The target was a response regulator receiver protein from Methanoregulaceae, possibly a single domain of it.

Target sequence: MRPPLKIFYMEDDSQLADLLDCRLKKLGYDVCGHADNAGAAVDGIRTSEPDIALLDIELQGRNEGIAVGDYLLNNTDIPFVYMTGHDESEILEQARRTVPDGFLLKPFDERQLRVAVEMAMRKD

Starting nanobody (VHH) binder, numbered sequentially along the chain: QVQLVESGGALVQPGGSLRLSCAASGFTSPIRKSRWYRQAPGKEREWVAGMVFNNGYTSYEDSVKGRFTISRDDARNTVYLQMNSLKPEDTAVYYCNVLSGRSYWGQGTQVTVSS

Folding the sequences together gives this model.
């Protein structure tokens, strides 16, 4: 039996973070850490060594999630999926340049979350 | 020693096609992602296309979408950029970027689109 996937997430809204945490655990994932800002996220990812990161694009009204995605792209092999409430092409274009392993458009349900994680971890 | 060698750049007429190749050698870990960038004279290097190897996701800069296609050949450890319907504004040096634990860059290949 393989150990559950270790997931790190970034979310600055405490209610959304609690919901995400609960959904990830219910799906059988190991939530190994979380953060509400880019600096804490980078530090937490280094410490916890997750299998995958889920990054809210907009933290505190800024695109700090994209900065973390850029860090992961250039410094690690960790897959990452952006979570966003925006469907504006300009923000999504900035995110696409970091070559994320997927996108989750808020609001999303448990099935959409599981599919996004599975697609990001797919070896093909 | 890790090396990336771009090739396939040429002088072509508007409306023409080219396929750029980025041959990777010396990698000890699988390539995870790749990107193509380009740089026109006097301009900053700009992103053109990206690909995630494990799930096949691709993305493109708006001005090339529908005309350019990024792809790969795992057996040859090579990344491609198929460029169709070329325009004079596509004239640039094209750079391959490969991500395998860290970022690696090739030396570039010149594409010139001139009537």
């Amino acid at each position: 039996m393989r150990p559950p996937l270790k997931i790190f997430y970034m979310e600055d809204d405490s209610q959304l973070a609690d919901l995400l945490d609960c959904r990830l655990k219910k799906l059988g994932y190991d939530v190994c850490g979380h953060a509400d800002n880019a600096g804490a996220a980078v530090d937490g990812i280094r410490t916890s060594e997750p299998d995958i990161a889920l990054l809210d694009i907009e933290l505190q009204g800024r695109n700090e999630g994209i900065a973390v995605g850029d860090y992961l792209l250039n410094n690690t092999d960790i897959p990452f999926v952006y979570m966003t409430g925006h469907d504006e092409s300009e923000i999504l274009e900035q995110a696409r340049r970091t070559v994320p392993d997927g996108f989750l458009l808020k609001p999303f349900d448990e099935r959409q979350l599981r599919v996004a994680v599975e697609m990001a971890m797919r070896k093909d | 020693q890790v090396q990336l060698v771009e090739s396939g750049g040429a002088l072509v007429q508007p409306g023409g096609s080219l396929r750029l190749s980025c041959a990777a050698s010396g990698f000890t870990s699988p390539i995870r992602k790749s990107r193509w960038y380009r740089q026109a004279p006097g301009k900053e290097r700009e992103w053109v296309a990206g690909m995630v190897f494990n799930n096949g996701y691709t993305s493109y800069e708006d001005s090339v979408k529908g005309r350019f296609t990024i792809s790969r050949d795992d057996a040859r450890n090579t990344v491609y950029l198929q460029m169709n319907s070329l325009k004079p504004e596509d004239t640039a040096v094209y750079y391959c970027n490969v991500l395998s634990g860290r970022s690696y860059w090739g030396q570039g290949t010149q594409v010139t689109v001139s009537s």

All structures and binding effects described here came from computation rather than measurement.

## Step 1

The binder's arginine 102, in CDR3, was changed to alanine; it had only grazed target Asn74. The prediction flagged a possible affinity loss, and the edit was dropped. Alanine grazed the same residue, so direct contacts did not explain the difference.

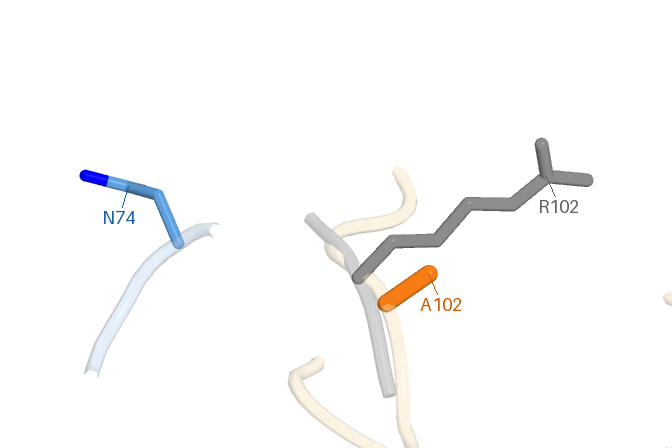
Arginine 102 to alanine beside target Asn74, with the old side chain gray, the new one orange and the target blue. The close-ups each come from a single predicted structure, whose polar contacts are dashed; the description keeps to bonds found in a majority of the models.

## Step 2

Two CDR2 edits were combined: glycine 50 to lysine and asparagine 55 to aspartate. Gly50 had lightly touched target Val99, and Asn55 had hydrogen-bonded to the backbone of target Asp101. For this variant, predicted binding deteriorated sharply, and it was discarded. No reliable pose emerged. Crowding by lysine or repulsion between the aspartates could have been responsible.

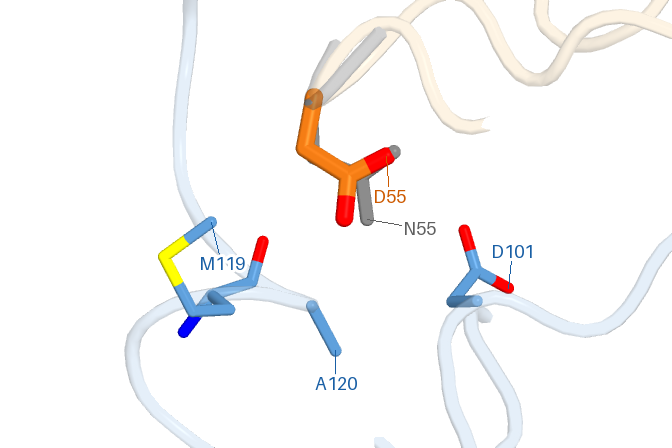
Asparagine 55 to aspartate, laid onto the earlier pose, with target Asp101, Met119 and Ala120.

## Step 3

The binder was changed by glycine 50 to glutamate, tyrosine 57 to lysine and serine 103 to aspartate. Gly50 had brushed target Val99, CDR2's Tyr57 had lacked a steady partner, and CDR3's Ser103 had brushed target Asn74. A large predicted impairment followed, and nothing was kept. The complex could not be modelled confidently, and none of the new charges could be singled out.

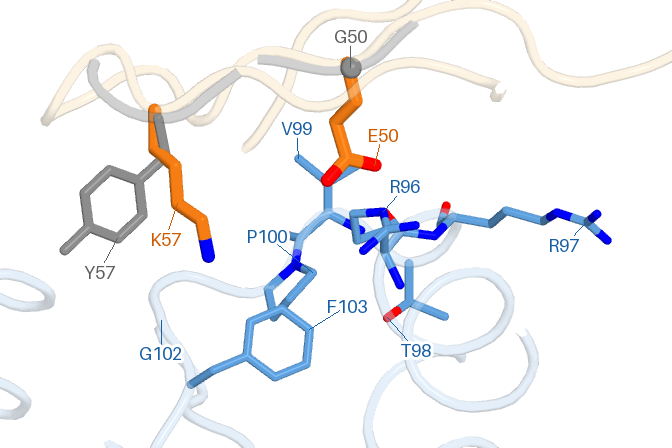
Tyrosine 57 to lysine and glycine 50 to glutamate, laid onto the earlier pose, near target Arg96, Val99 and Pro100.

## Step 4

The edit was valine 52 to isoleucine, at a CDR2 position that had packed against target Val99. It greatly weakened predicted binding and was rejected. One extra methylene left the binder without a dependable pose, suggesting a snug fit against the target's loop.

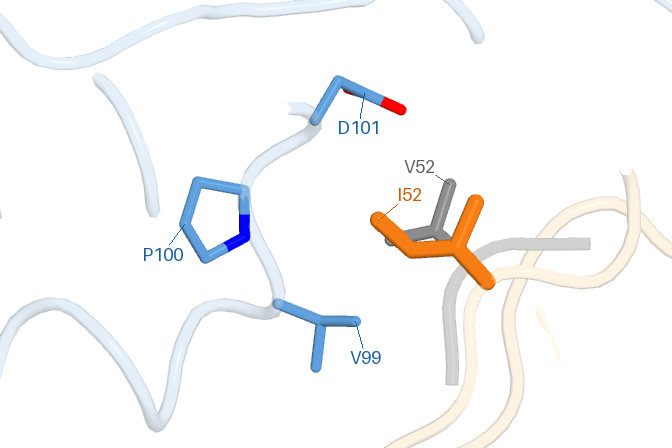
Valine 52 to isoleucine beside target Val99, Pro100 and Asp101.

## Step 5

This step combined arginine 35 to aspartate, glycine 50 to phenylalanine and leucine 99 to glutamine. Arg35, in CDR1, had hydrogen-bonded to the backbone of target Arg97 and packed on target Val99, which Gly50 grazed. CDR3's Leu99 had rested on target Leu73. Under these edits, predicted affinity moved far downward, and all were dropped. The pose was uncertain. Removing a hydrogen-bond donor, adding bulk and making a hydrophobic contact polar were all plausible causes.

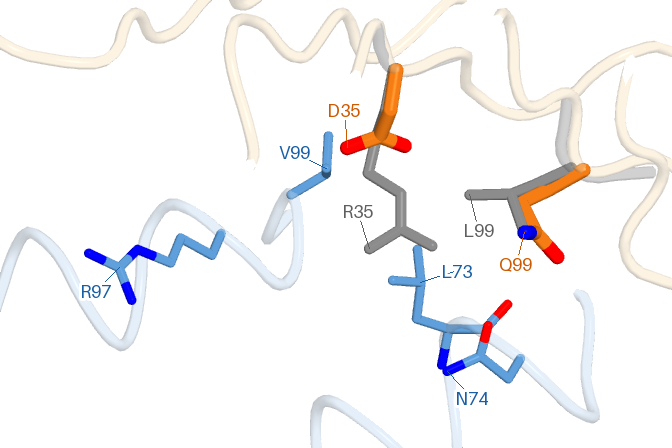
Arginine 35 to aspartate and leucine 99 to glutamine, laid onto the earlier pose, with target Leu73, Arg97 and Val99.

## Step 6

Tyrosine 57 to arginine and serine 103 to glutamine were evaluated together. Tyr57 had made no lasting contact, and Ser103 had just reached target Asn74. This binder was predicted to bind far more weakly than the running best and was set aside. Arg57 packed on target Gly102, while Gln103 packed against and hydrogen-bonded to target Asn74. These added contacts did not account for the loss.

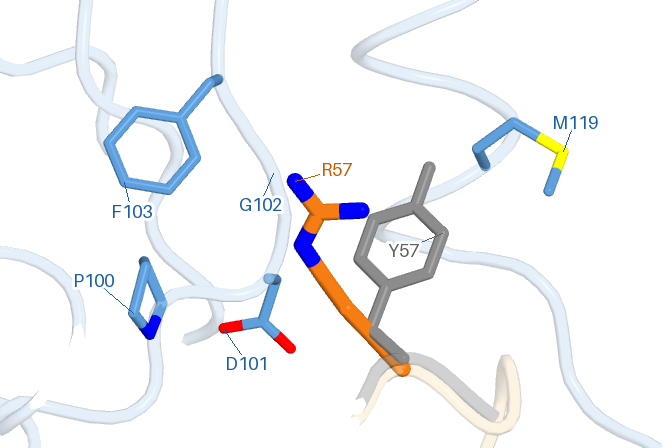
Tyrosine 57 to arginine near target Pro100, Asp101 and Gly102.

## Step 7

The edits were arginine 32 to tyrosine, glycine 50 to valine and asparagine 54 to tyrosine. CDR1's Arg32 had packed on target Asp77 and hydrogen-bonded to its backbone, and Gly50 had skimmed target Val99. CDR2's Asn54 had hydrogen-bonded to the backbones of target Ala120 and Arg122, also packing on the latter. A large possible affinity loss was flagged, and the variant was dropped. It had no credible pose, perhaps through lost hydrogen bonds or crowding.

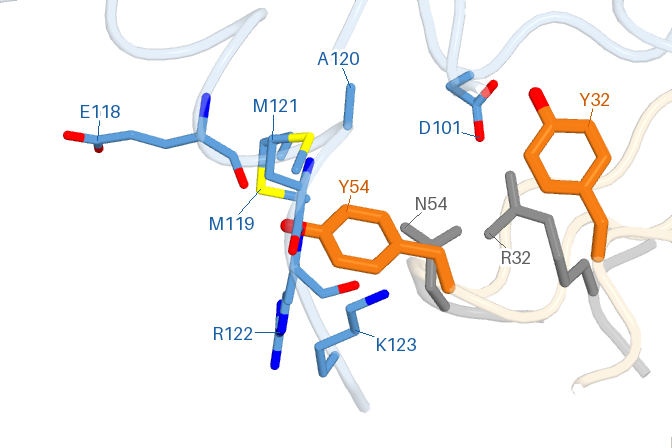
Asparagine 54 to tyrosine and arginine 32 to tyrosine, laid onto the earlier pose, with target Ala120 and Arg122.

## Step 8

Tyrosine 57 to leucine was paired with glycine 101 to lysine. Tyr57 had no steady partner, while the backbone of CDR3's Gly101 had hydrogen-bonded to target Asp77. For this variant, predicted binding improved, and it became the running best. Leu57 grazed target Pro100, Asp101 and Gly102, and Lys101 packed on target Asp77. Binder Arg32 gained hydrogen bonds to the backbones of target Leu73 and Thr76, though binder Asn54 stopped packing on target Arg122. A long, positive side chain plausibly suited the acidic Asp77, but neither edit was tested alone.

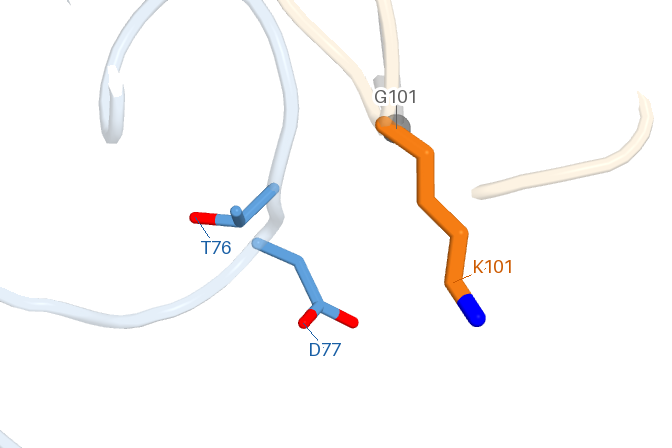
Glycine 101 to lysine beside target Thr76 and Asp77.

## Step 9

The binder was changed only by glycine 50 to histidine, where it had made slight contact with target Val99. A severe predicted impairment followed, so glycine stayed. No trustworthy pose was found, as in every earlier variant replacing Gly50. This isolated edit suggested that the position had little room for a side chain.

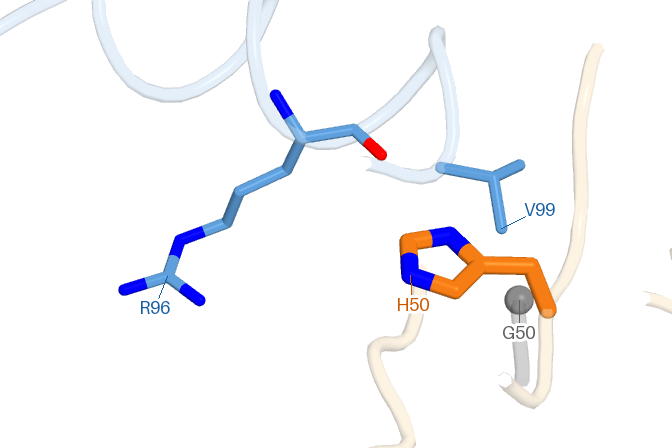
Glycine 50 to histidine near target Arg96 and Val99.

## Step 10

Glycine 50 to glutamate was combined with valine 52 to isoleucine. Gly50 had brushed target Val99, and Val52 had packed on target Val99 and Asp101. The pair greatly weakened predicted binding and was discarded. The pose was again unresolved, consistent with crowding at either position.

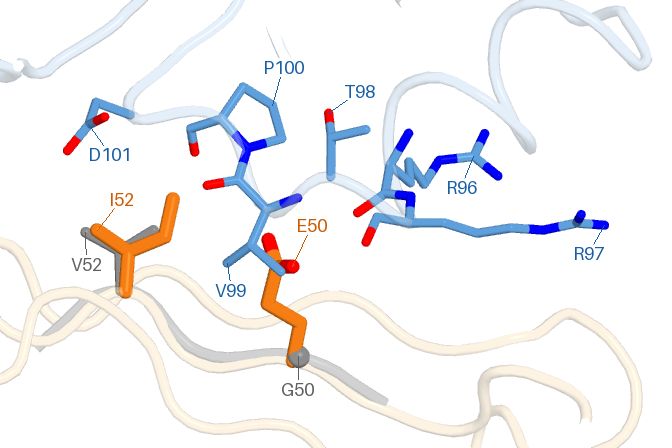
Valine 52 to isoleucine and glycine 50 to glutamate, laid onto the earlier pose, near target Val99 and Asp101.

## Step 11

The edit was serine 59 to tryptophan, in CDR2, where serine had packed on target Arg96. Under it, predicted affinity moved upward, giving a new running best. Trp59 packed on target Arg96, Val99, Pro100 and Phe103 and hydrogen-bonded to the Pro100 backbone. Binder Leu57 settled against target Asp101, while binder Asn54 lost its hydrogen bonds to target Ala120 and Arg122. The indole probably covered a largely nonpolar patch beyond serine's reach while also supplying a hydrogen-bond donor.

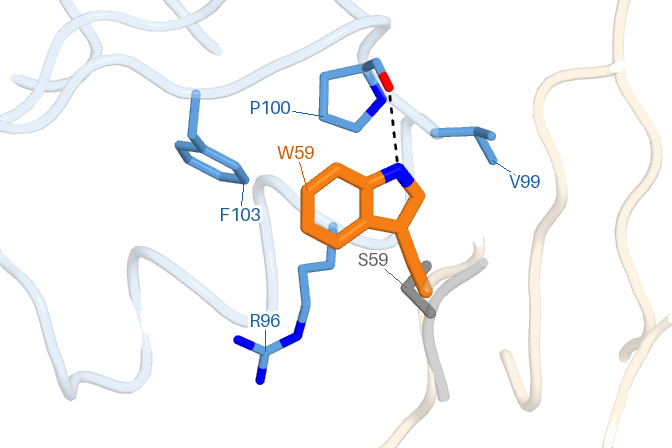
Serine 59 to tryptophan with target Arg96, Val99, Pro100 and Phe103.

## Step 12

Arginine 32 to tryptophan, asparagine 54 to aspartate and tryptophan 59 to leucine were evaluated. Arg32 had engaged target Leu73, Thr76 and Asp77, Asn54 had grazed target Arg122 to Asp124, and Trp59 had covered the patch around target Pro100. This binder was expected to bind far more weakly than the running best and was rejected. It could not be placed reliably. Losing the indole at 59 was a likely contributor, though not an isolated one.

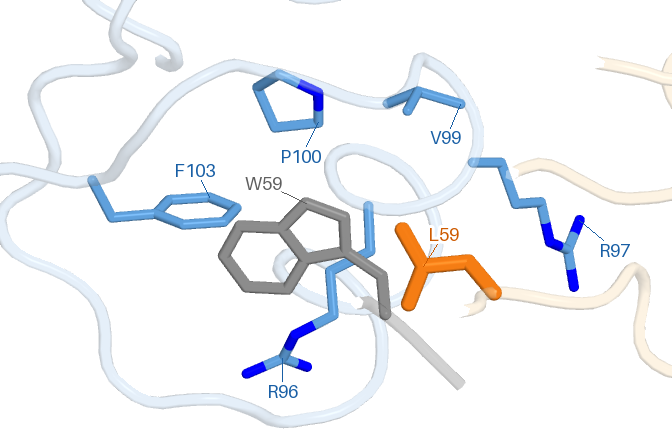
Tryptophan 59 to leucine near target Arg96, Pro100 and Phe103.

## Step 13

The edits were arginine 32 to tyrosine, lysine 33 to arginine and arginine 102 to asparagine. Arg32 had contacted target Leu73, Thr76 and Asp77, and Arg102 had skimmed target Asn74. CDR1's Lys33 had packed on target Val99, hydrogen-bonded to its backbone and formed a salt bridge with target Asp101. A possible affinity loss was flagged, and none was kept.

Tyr32 retained only the Asp77 packing, and Asn102 still skimmed Asn74. Arg33 preserved lysine's contacts and added target Leu73 and Phe80. Binder Asn54 gained a backbone hydrogen bond with target Asp124, but binder Val52 and Asn55 lost their hold on target Asp101, possibly because the bulkier arginine shifted CDR2.

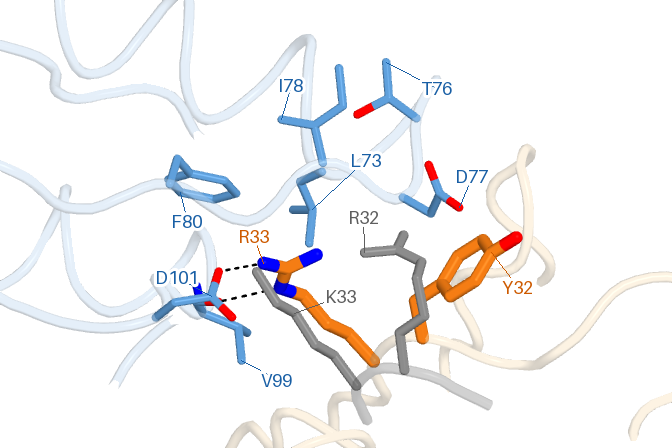
Lysine 33 to arginine and arginine 32 to tyrosine with target Leu73, Asp77, Phe80, Val99 and Asp101.

## Step 14

This step combined arginine 32 to valine, leucine 99 to phenylalanine and serine 100 to asparagine. Arg32 had hydrogen-bonded to the backbones of target Leu73 and Thr76 and packed on target Asp77. Leu99 had packed on target Leu73, and CDR3's Ser100 had brushed target Thr76. For this variant, predicted binding improved, and it became the running best.

Val32 kept the Asp77 packing, Phe99 spanned target Leu73 and Asn74, and Asn100 grazed target Asp77. The backbones of binder Lys101 and Asn54 gained hydrogen bonds to target Asp77 and Asp124, respectively. Binder Asn55 lost its bond to target Asp101, and binder Asp62 moved away from the like-charged target Glu93. Broader packing on the helix may have helped, but credit could not be divided among the edits.

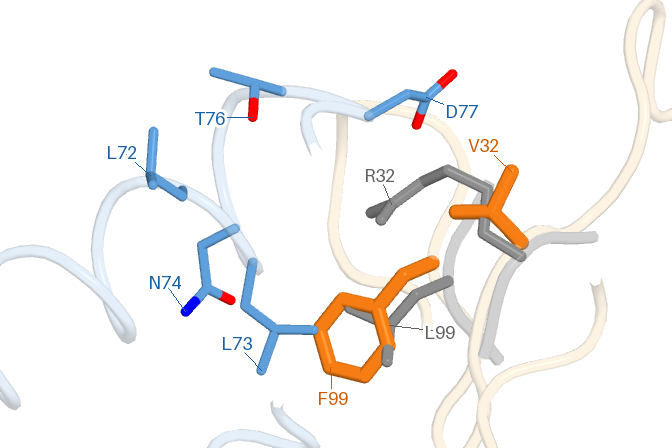
Arginine 32 to valine and leucine 99 to phenylalanine with target Leu73, Asn74 and Asp77.

## Step 15

The binder was changed in CDR2 by valine 52 to isoleucine and glycine 56 to threonine. Val52 had packed on target Val99 and Asp101, and Gly56 had just touched target Asp124. Predicted binding was impaired, and both edits were dropped. Ile52 kept valine's partners this time, while Thr56 had none. Tight space at 52 or lost backbone flexibility at 56 may have mattered.

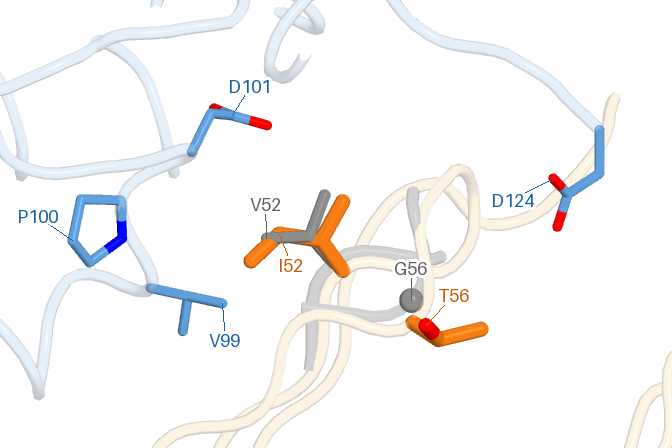
Valine 52 to isoleucine and glycine 56 to threonine with target Val99, Asp101 and Asp124.

## Step 16

The edit was serine 103 to phenylalanine, where serine had lightly touched target Asn74. It greatly weakened predicted binding and was rejected. Binder Phe103 packed on target Leu73 and Asn74, while binder Phe99 left Leu73 for target Thr76. Binder Arg35 and Asn54 lost their hydrogen bonds to target Arg97 and Asp124, although binder Asn55 regained its bond to target Asp101. The new ring apparently displaced its neighbour and disturbed the wider interface.

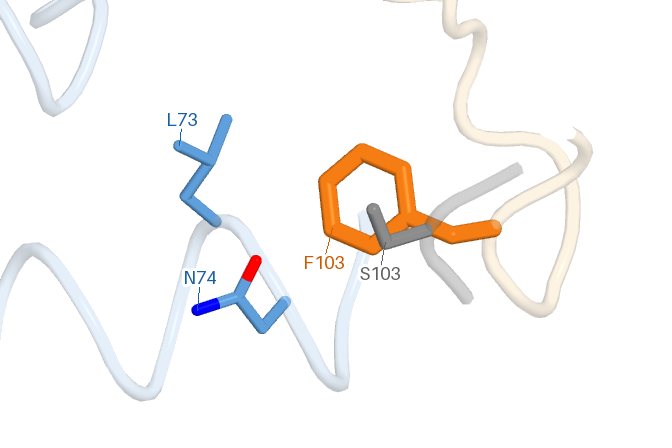
Serine 103 to phenylalanine beside target Leu73 and Asn74.

## Step 17

The edit was arginine 35 to lysine. Arg35 had hydrogen-bonded to the backbone of target Arg97 and packed on target Val99. Under this edit, predicted affinity scarcely moved, and the running best kept arginine. Lysine reproduced both interactions, suggesting that either long, positive donor could serve.

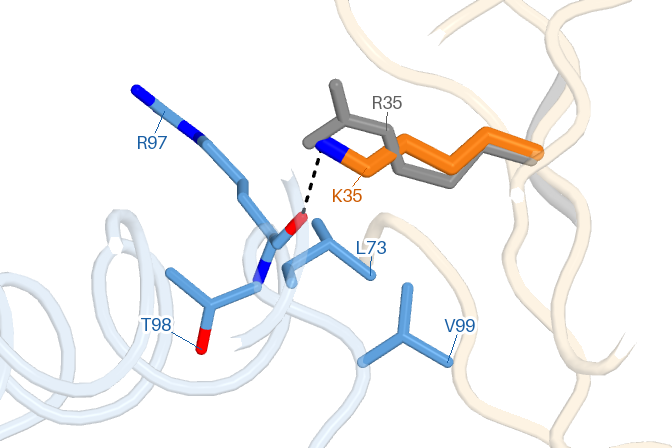
Arginine 35 to lysine with target Arg97 and Val99.

## Step 18

Serine 34 to aspartate, asparagine 55 to serine and arginine 102 to phenylalanine were evaluated. CDR1's Ser34 had grazed target Val99, Asn55 had hydrogen-bonded to the backbone of target Met119, and Arg102 had grazed target Asn74. This binder was predicted to bind more weakly than the running best and was not kept. Asp34 and Phe102 had no steady partners, and Ser55, perhaps too short for the hydrogen bond, only brushed target Met119, Arg122 and Asp124. Binder Val52 also lost its packing on target Val99.

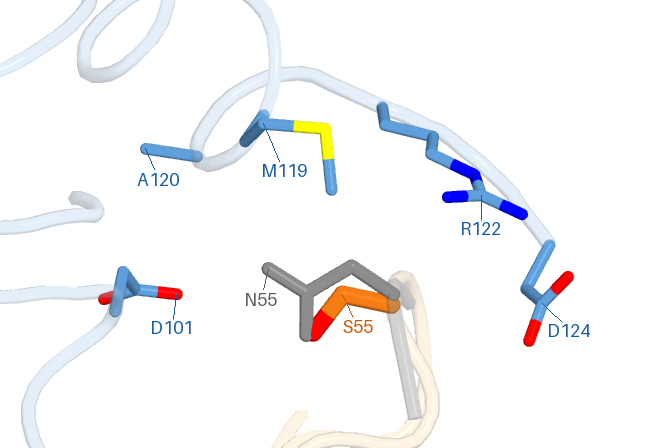
Asparagine 55 to serine near target Met119, Arg122 and Asp124.

## Step 19

Valine 52 to leucine was paired with leucine 57 to threonine. Both old residues had packed on target Asp101, and Val52 also on target Val99. The prediction flagged a large possible affinity loss, and the pair was dropped. Leu52 additionally reached target Pro100, but Thr57 made no lasting contact, and binder Asn55 lost its bond to target Met119. Extra bulk at 52 or reduced packing at 57 may have unseated CDR2.

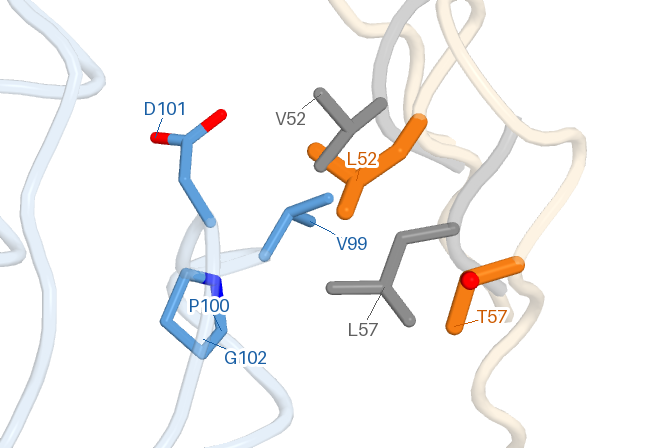
Valine 52 to leucine and leucine 57 to threonine with target Val99, Pro100 and Asp101.

## Final design

The best design came from step 14 and carried Val32, Leu57, Trp59, Phe99, Asn100 and Lys101. It was predicted to bind far better than the starting binder, with a confidently modelled interface.

Final sequence: QVQLVESGGALVQPGGSLRLSCAASGFTSPIVKSRWYRQAPGKEREWVAGMVFNNGLTWYEDSVKGRFTISRDDARNTVYLQMNSLKPEDTAVYYCNVFNKRSYWGQGTQVTVSS

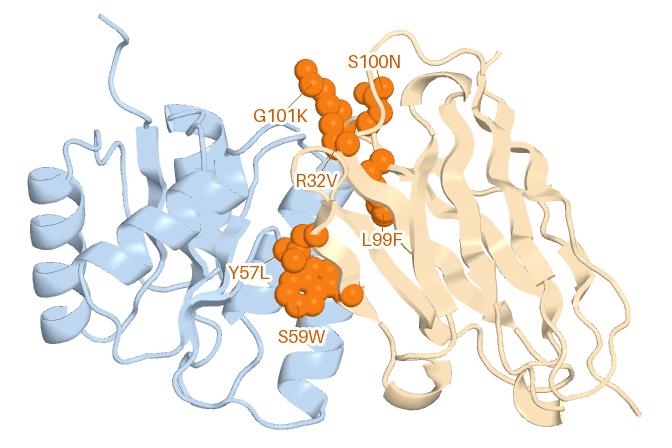
The final complex, with the target pale blue, the binder pale orange and side chains that differ from the start as orange spheres.

The predictions favored a close fit around target Arg96 to Phe103. On the binder, this meant tryptophan at 59, the only gain traced to a single edit, alongside Trp47 on target Arg96 and Arg97, valine at 52 and leucine at 57. Long, positive donors suited this stretch: binder Lys33 engaged target Asp101 and the Val99 backbone, and arginine or lysine at 35 reached the Arg97 backbone. At the edges, binder Asn54 and Asn55 hydrogen-bonded to the backbones of target Asp124 and Met119, and binder Asp62 formed a salt bridge with target Arg96.

Around target Leu73 to Asp77, the predictions favored an aromatic ring at binder position 99, with valine at 32 and lysine at 101 against Asp77, although each arrived with other edits. They disfavored replacing binder Gly50, enlarging Val52 or Ser103, and removing Arg102 despite its slight contact. New contacts were best avoided when they came at the expense of established packing and backbone hydrogen bonds.